# Editing a minibinder against a fungal MYND-type protein

The surface covered by this 75-residue minibinder was largely helical, mixing hydrophobic and charged side chains, with a loop at one edge. It belonged to a MYND-type domain-containing protein from Auriculariales sp. MPI-PUGE-AT-0066. Every structure and binding outcome described here was predicted by computation, not measured.

Target sequence: MSLSSRPDTMLFTLIEQFEELYMCGGPSCLRRAEELEKPLRKCQRCRLLRYCSTDCQLEGWNWQQSPHKITCKMIPRFTAILGNVNETHGHIDNVSERIYRAVEDAGVSWHDGDLVATALSKLIFLREAIERT

Starting binder: MMTFKEYKKMVKKLIKFFRALRRRIRYKRRYGGKPTPRARKVLKAYREAYNEMKKTLNSPYGRELYDFFYRVYEQ

The binder's first and third helices faced the target. Edited positions always belong to the binder, and each candidate was built on and compared with the baseline, the best design up to that point.

## M to L at position 1, R to W at position 23, F to I at position 68

This candidate underperformed badly in silico, with no reliable bound arrangement. In the baseline, M1 had touched target H91, R23 had paired with target E128, and F68 had rested on target M10 and A117. Losing the charge pair or the ring could have mattered.

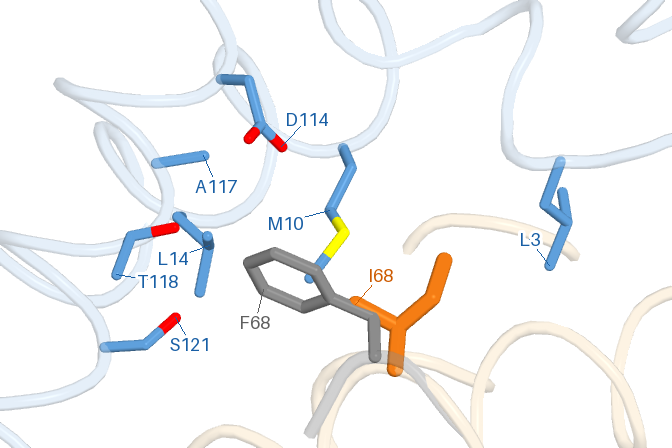
F to I at position 68 near target M10 and A117, with the old side chain gray, the new one orange and target residues blue. These views use one predicted model apiece and draw its polar contacts as dashes; the discussion ignores those that don't recur across predictions.

## K to H at position 16

Predicted affinity increased, and the edit entered the baseline. Neither side chain at this first-helix position held a steady target contact. Elsewhere, binder R26 gained packing on target A129, while binder E64 lost a hydrogen bond to target S5. These shifts did not clearly explain the gain.

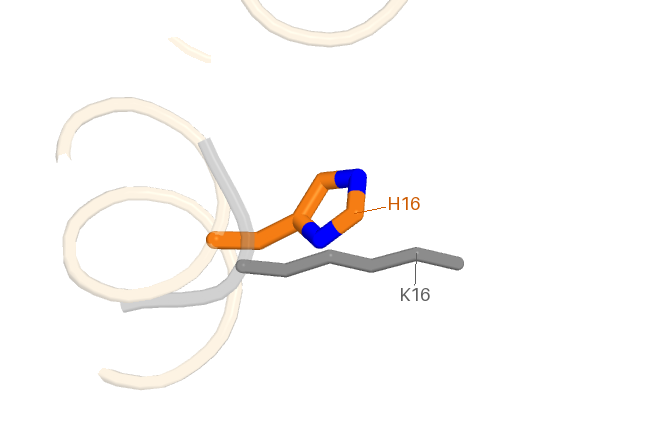
K to H at position 16, with no target residue near enough to draw.

## I to V at position 15, Y to R at position 73

The pair was predicted to diminish binding sharply, and no convincing complex emerged. I15 had lain against target Q17, and Y73 against target F125. Valine's shorter reach, or a charge beside that aromatic ring, may have been responsible.

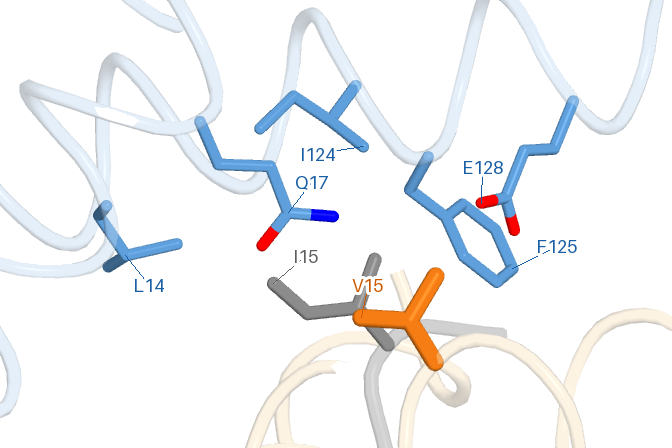
I to V at position 15, near target Q17, I124 and F125.

## K to E at position 8, R to L at position 26, Y to F at position 61, E to Q at position 64

A much weaker binder was expected, and its placement was uncertain. The edits removed groups that had made polar contacts with the target: K8 with E16, R26 with the backbone of E128 and I130, Y61 with D93, and E64 with R6. The charge reversal at position 8 might also have repelled target E16.

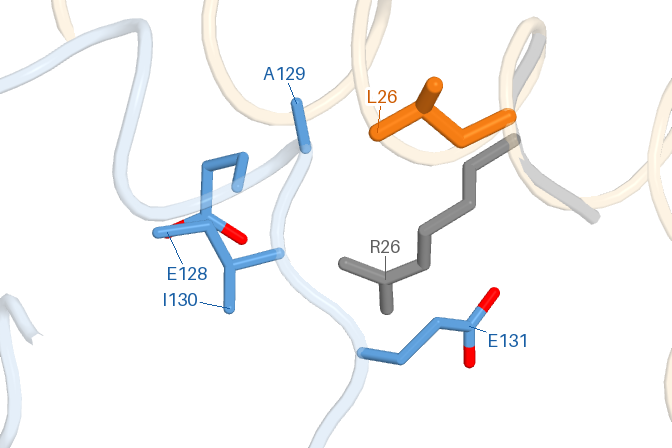
R to L at position 26, laid onto the earlier design's pose, near target E128, A129 and I130.

## F to Y at position 4, Y to N at position 7, F to L at position 68, Q to N at position 75

Predicted affinity fell steeply, leaving no dependable model of the complex. F4 had nestled among target T9, F12, T88, I92 and V95, and Y7 had covered target T9, M10 and I92. F68 had touched target M10 and A117, and Q75 had hydrogen-bonded to target K122. Three side chains shrank at once, so blame could not be assigned.

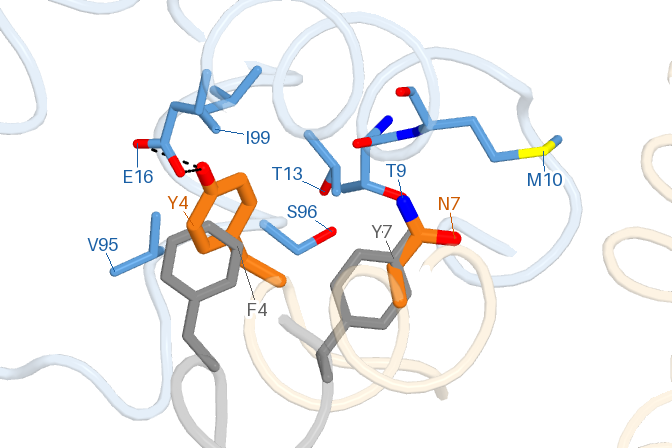
F to Y at position 4 and Y to N at position 7, near target T9, M10 and V95.

## R to V at position 26, E to G at position 64, F to D at position 68

These edits were expected to hurt severely, and the binder found no clear seat. Valine could not supply R26's hydrogen bonds to the target backbone, nor glycine E64's salt bridge with target R6. Aspartate probably suited the hydrophobic spot on target M10 and A117 poorly.

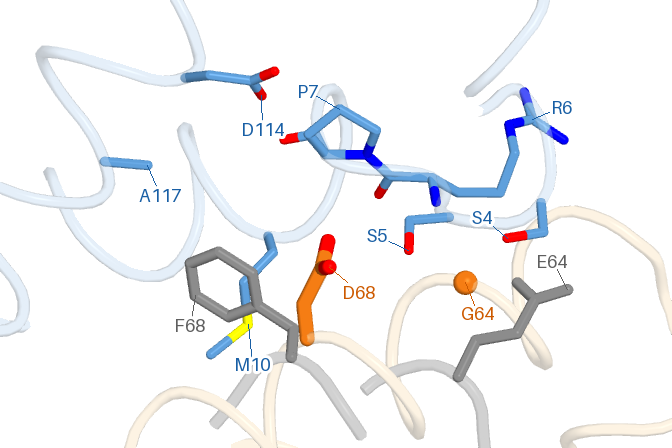
F to D at position 68 and E to G at position 64, near target R6, M10 and A117.

## L to A at position 65

This single edit greatly decreased predicted affinity, and no trustworthy pose remained. L65, in the third helix, had packed against target M10. Alanine was probably too short to cover that methionine.

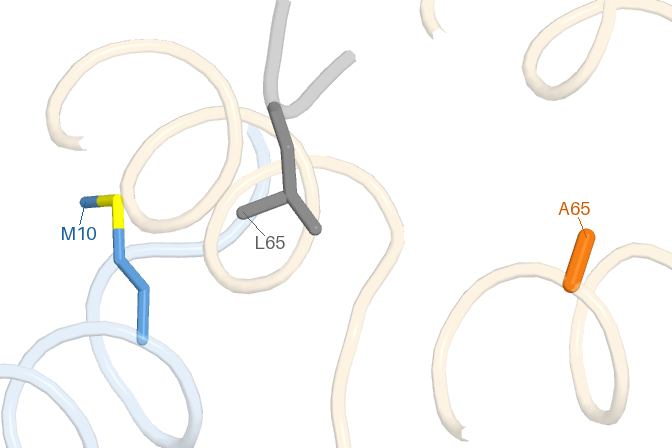
L to A at position 65, laid onto the earlier design's pose, beside target M10.

## Y to Q at position 7, E to D at position 64

In silico, the candidate fell far below the baseline and did not dock convincingly. Glutamine could still hydrogen-bond but lacked the flat ring that Y7 had laid over target T9, M10 and I92. Aspartate shortened the side chain that had reached target R6.

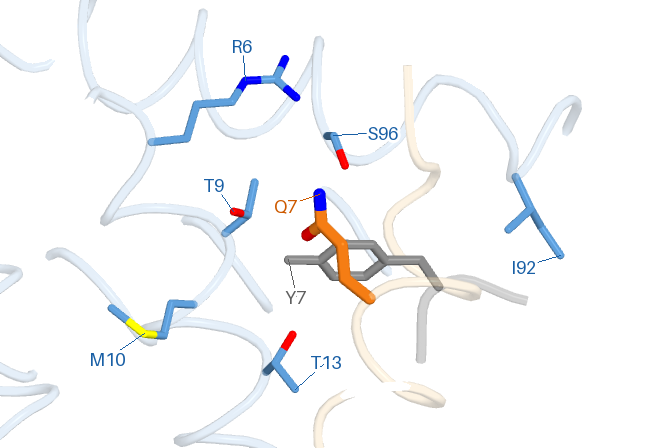
Y to Q at position 7, near target T9, M10 and I92.

## R to A at position 19, A to D at position 45, E to D at position 64

Together these were predicted to boost binding, and all three were carried forward. R19 had formed a salt bridge with target E128 but sat near positively charged target R127. A19 packed on target E128 and A129, and binder I15 gained contact with target I124 and F125, although binder R23 lost its own bridge to E128. Relief of repulsion and crowding was one possible explanation.

D64 traded the salt bridge with target R6 for contact with target S5, which cast suspicion on position 7 in the preceding candidate. Position 45, in the second helix, stayed off the interface.

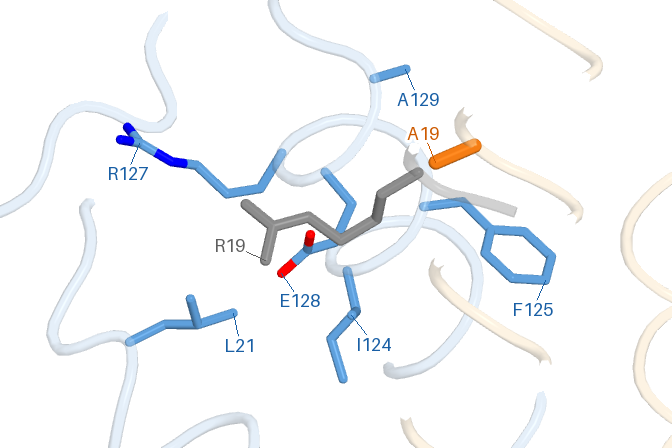
R to A at position 19, near target R127, E128 and A129.

## F to Y at position 4, R to L at position 24

The result was expected to be a stronger binder and became the baseline. Y4 kept phenylalanine's packing and its backbone hydrogen bond with target G90, while adding hydrogen bonds to target T13 and E16. Position 24 had no steady contact before or after, so the new hydroxyl was the likelier, though unisolated, cause.

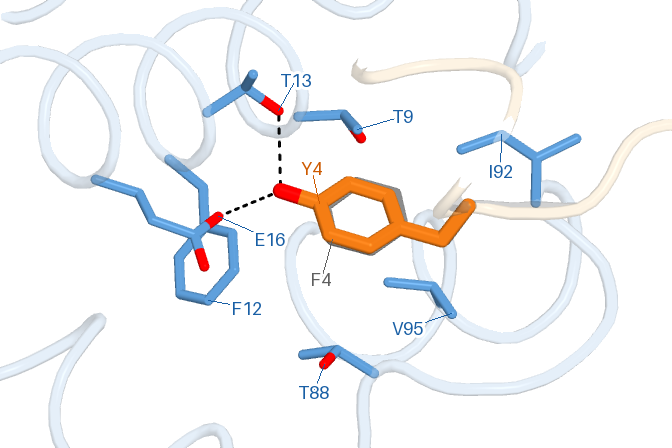
F to Y at position 4, among target F12, T13, E16 and I92.

## Y to H at position 7, V to Y at position 11, K to T at position 12

Modelled affinity dropped substantially. H7 lost both the packing on target M10 and the hydrogen bond to its backbone. Y11 spread from target T13 to L14 and Q17, while T12 only grazed Q17, which lysine had lain against. Binder F69 lost target L14 and S121, perhaps displaced by the bulkier Y11.

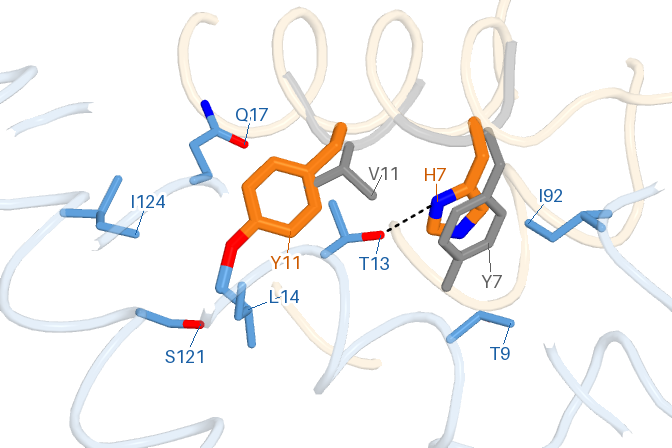
Y to H at position 7 and V to Y at position 11, near target T9, T13, L14 and Q17.

## R to W at position 23, Y to G at position 61, F to W at position 68

This combination underperformed in silico. W68 kept target M10 and A117, reached target T118 and S121, and hydrogen-bonded to target D114. However, G61 gave up tyrosine's contacts with target I92 and D93, and W23 exchanged hydrogen bonds to the backbone of target E128 and A129 for packing on T133. The losses apparently outweighed the additions.

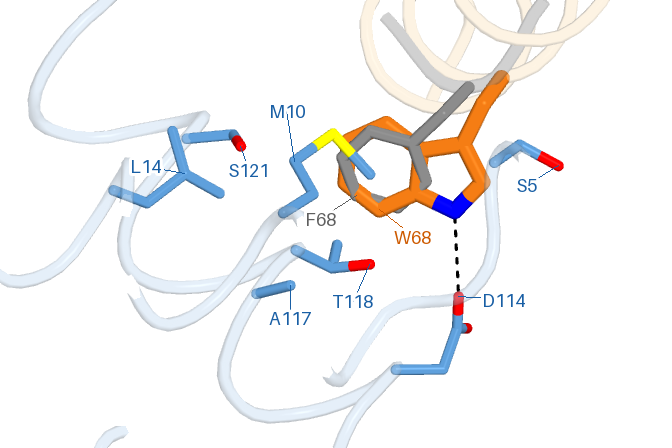
F to W at position 68, near target M10, D114, A117 and T118.

## Y to H at position 27

Predicted affinity was essentially unchanged, so the baseline stood. Neither ring at this first-helix position steadily engaged the target, though binder R22 picked up contact with target A129.

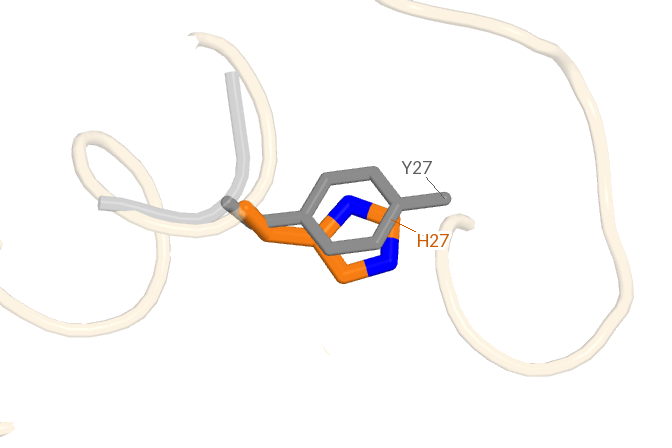
Y to H at position 27, with no target residue close enough to show.

## M to G at position 1, N to K at position 58, L to I at position 65, Y to A at position 73

The candidate outperformed the baseline in silico and replaced it. I65 preserved the packing on target M10, consistent with a need for hydrophobic bulk there. G1 nearly lost contact with target H91, position 73 only skimmed target F125 either way, and position 58 had no steady partner. Binder R22 gained packing on target L126 and A129, and binder R26 a hydrogen bond to the A129 backbone, but no single edit could be credited.

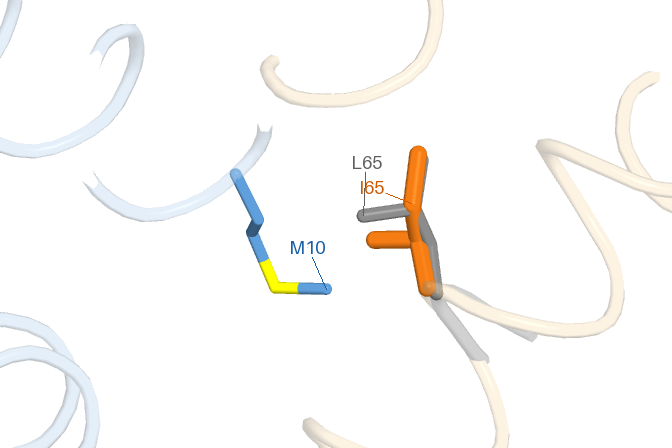
L to I at position 65, beside target M10.

## M to L at position 2, Y to G at position 4, Y to R at position 61

A large decrease in predicted affinity followed. L2 retained methionine's contacts with target I92, and R61 kept its packing there while forming a salt bridge with target D93. G4 kept only the backbone hydrogen bond with target G90, so the emptied tyrosine pocket was the likeliest cause.

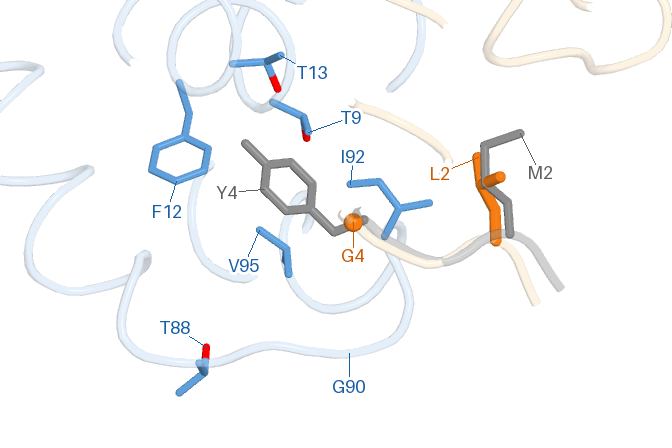
Y to G at position 4 and M to L at position 2, near target F12, G90 and I92.

## Y to Q at position 7

Made alone, this edit was expected to hurt greatly. Q7 hydrogen-bonded to target T9 and T13 and still touched target I92, but lost the packing on T9 and M10 and the bond to the M10 backbone. Polar contacts apparently could not replace tyrosine's broad ring and long reach.

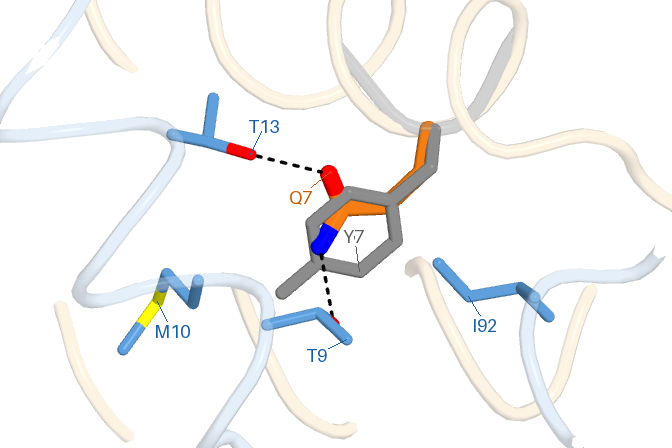
Y to Q at position 7, among target T9, M10, T13 and I92.

## R to K at position 38, V to R at position 72

This was expected to be a far weaker binder. Position 38, in the second helix, made no steady contact. V72 had fitted among target T118, S121, K122 and F125, whereas R72 kept only T118 and formed a salt bridge with target D114. The new charge pair seemingly did not repay the lost packing.

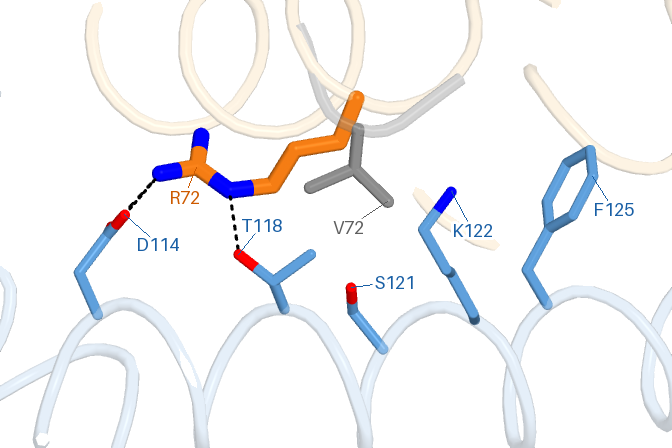
V to R at position 72, near target D114, T118, K122 and F125.

## The resulting design

The best design was the candidate that introduced G1, K58, I65 and A73, inheriting Y4, H16, A19, L24, D45 and D64. It far outperformed the start in silico, with a confidently predicted interface.

Final binder: GMTYKEYKKMVKKLIHFFAALRRLIRYKRRYGGKPTPRARKVLKDYREAYNEMKKTLKSPYGRDIYDFFYRVAEQ

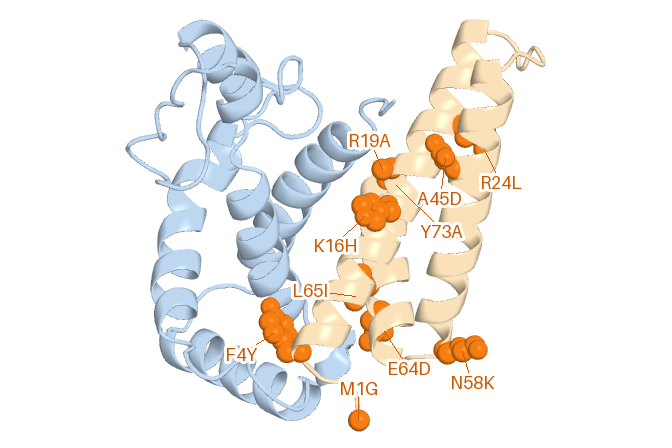
The final complex, with the target pale blue, the binder pale orange and side chains that differ from the start as orange spheres.

## What the predictions favored on this target

The predictions favored close packing around target M10 and I92. The firmest evidence, from single edits, supported tyrosine at binder position 7 and a sizeable aliphatic residue at 65, where leucine and isoleucine both served.

Grouped edits suggested tyrosine at position 4, filling the pocket beside target F12 and hydrogen-bonding to T13, and a compact hydrophobic residue at 72, against target K122 and F125. They also pointed to a small residue at 19, near target R127, and an aromatic ring at 68. In the final model, binder I15, F18 and F69 also surrounded target F125, while binder K8, Y61 and R71 made polar contacts with target E16, D93 and D114, respectively.

The predictions argued against shrinking the side chains at positions 4, 7 and 65, and against giving up well-fitted packing for a new hydrogen bond or salt bridge.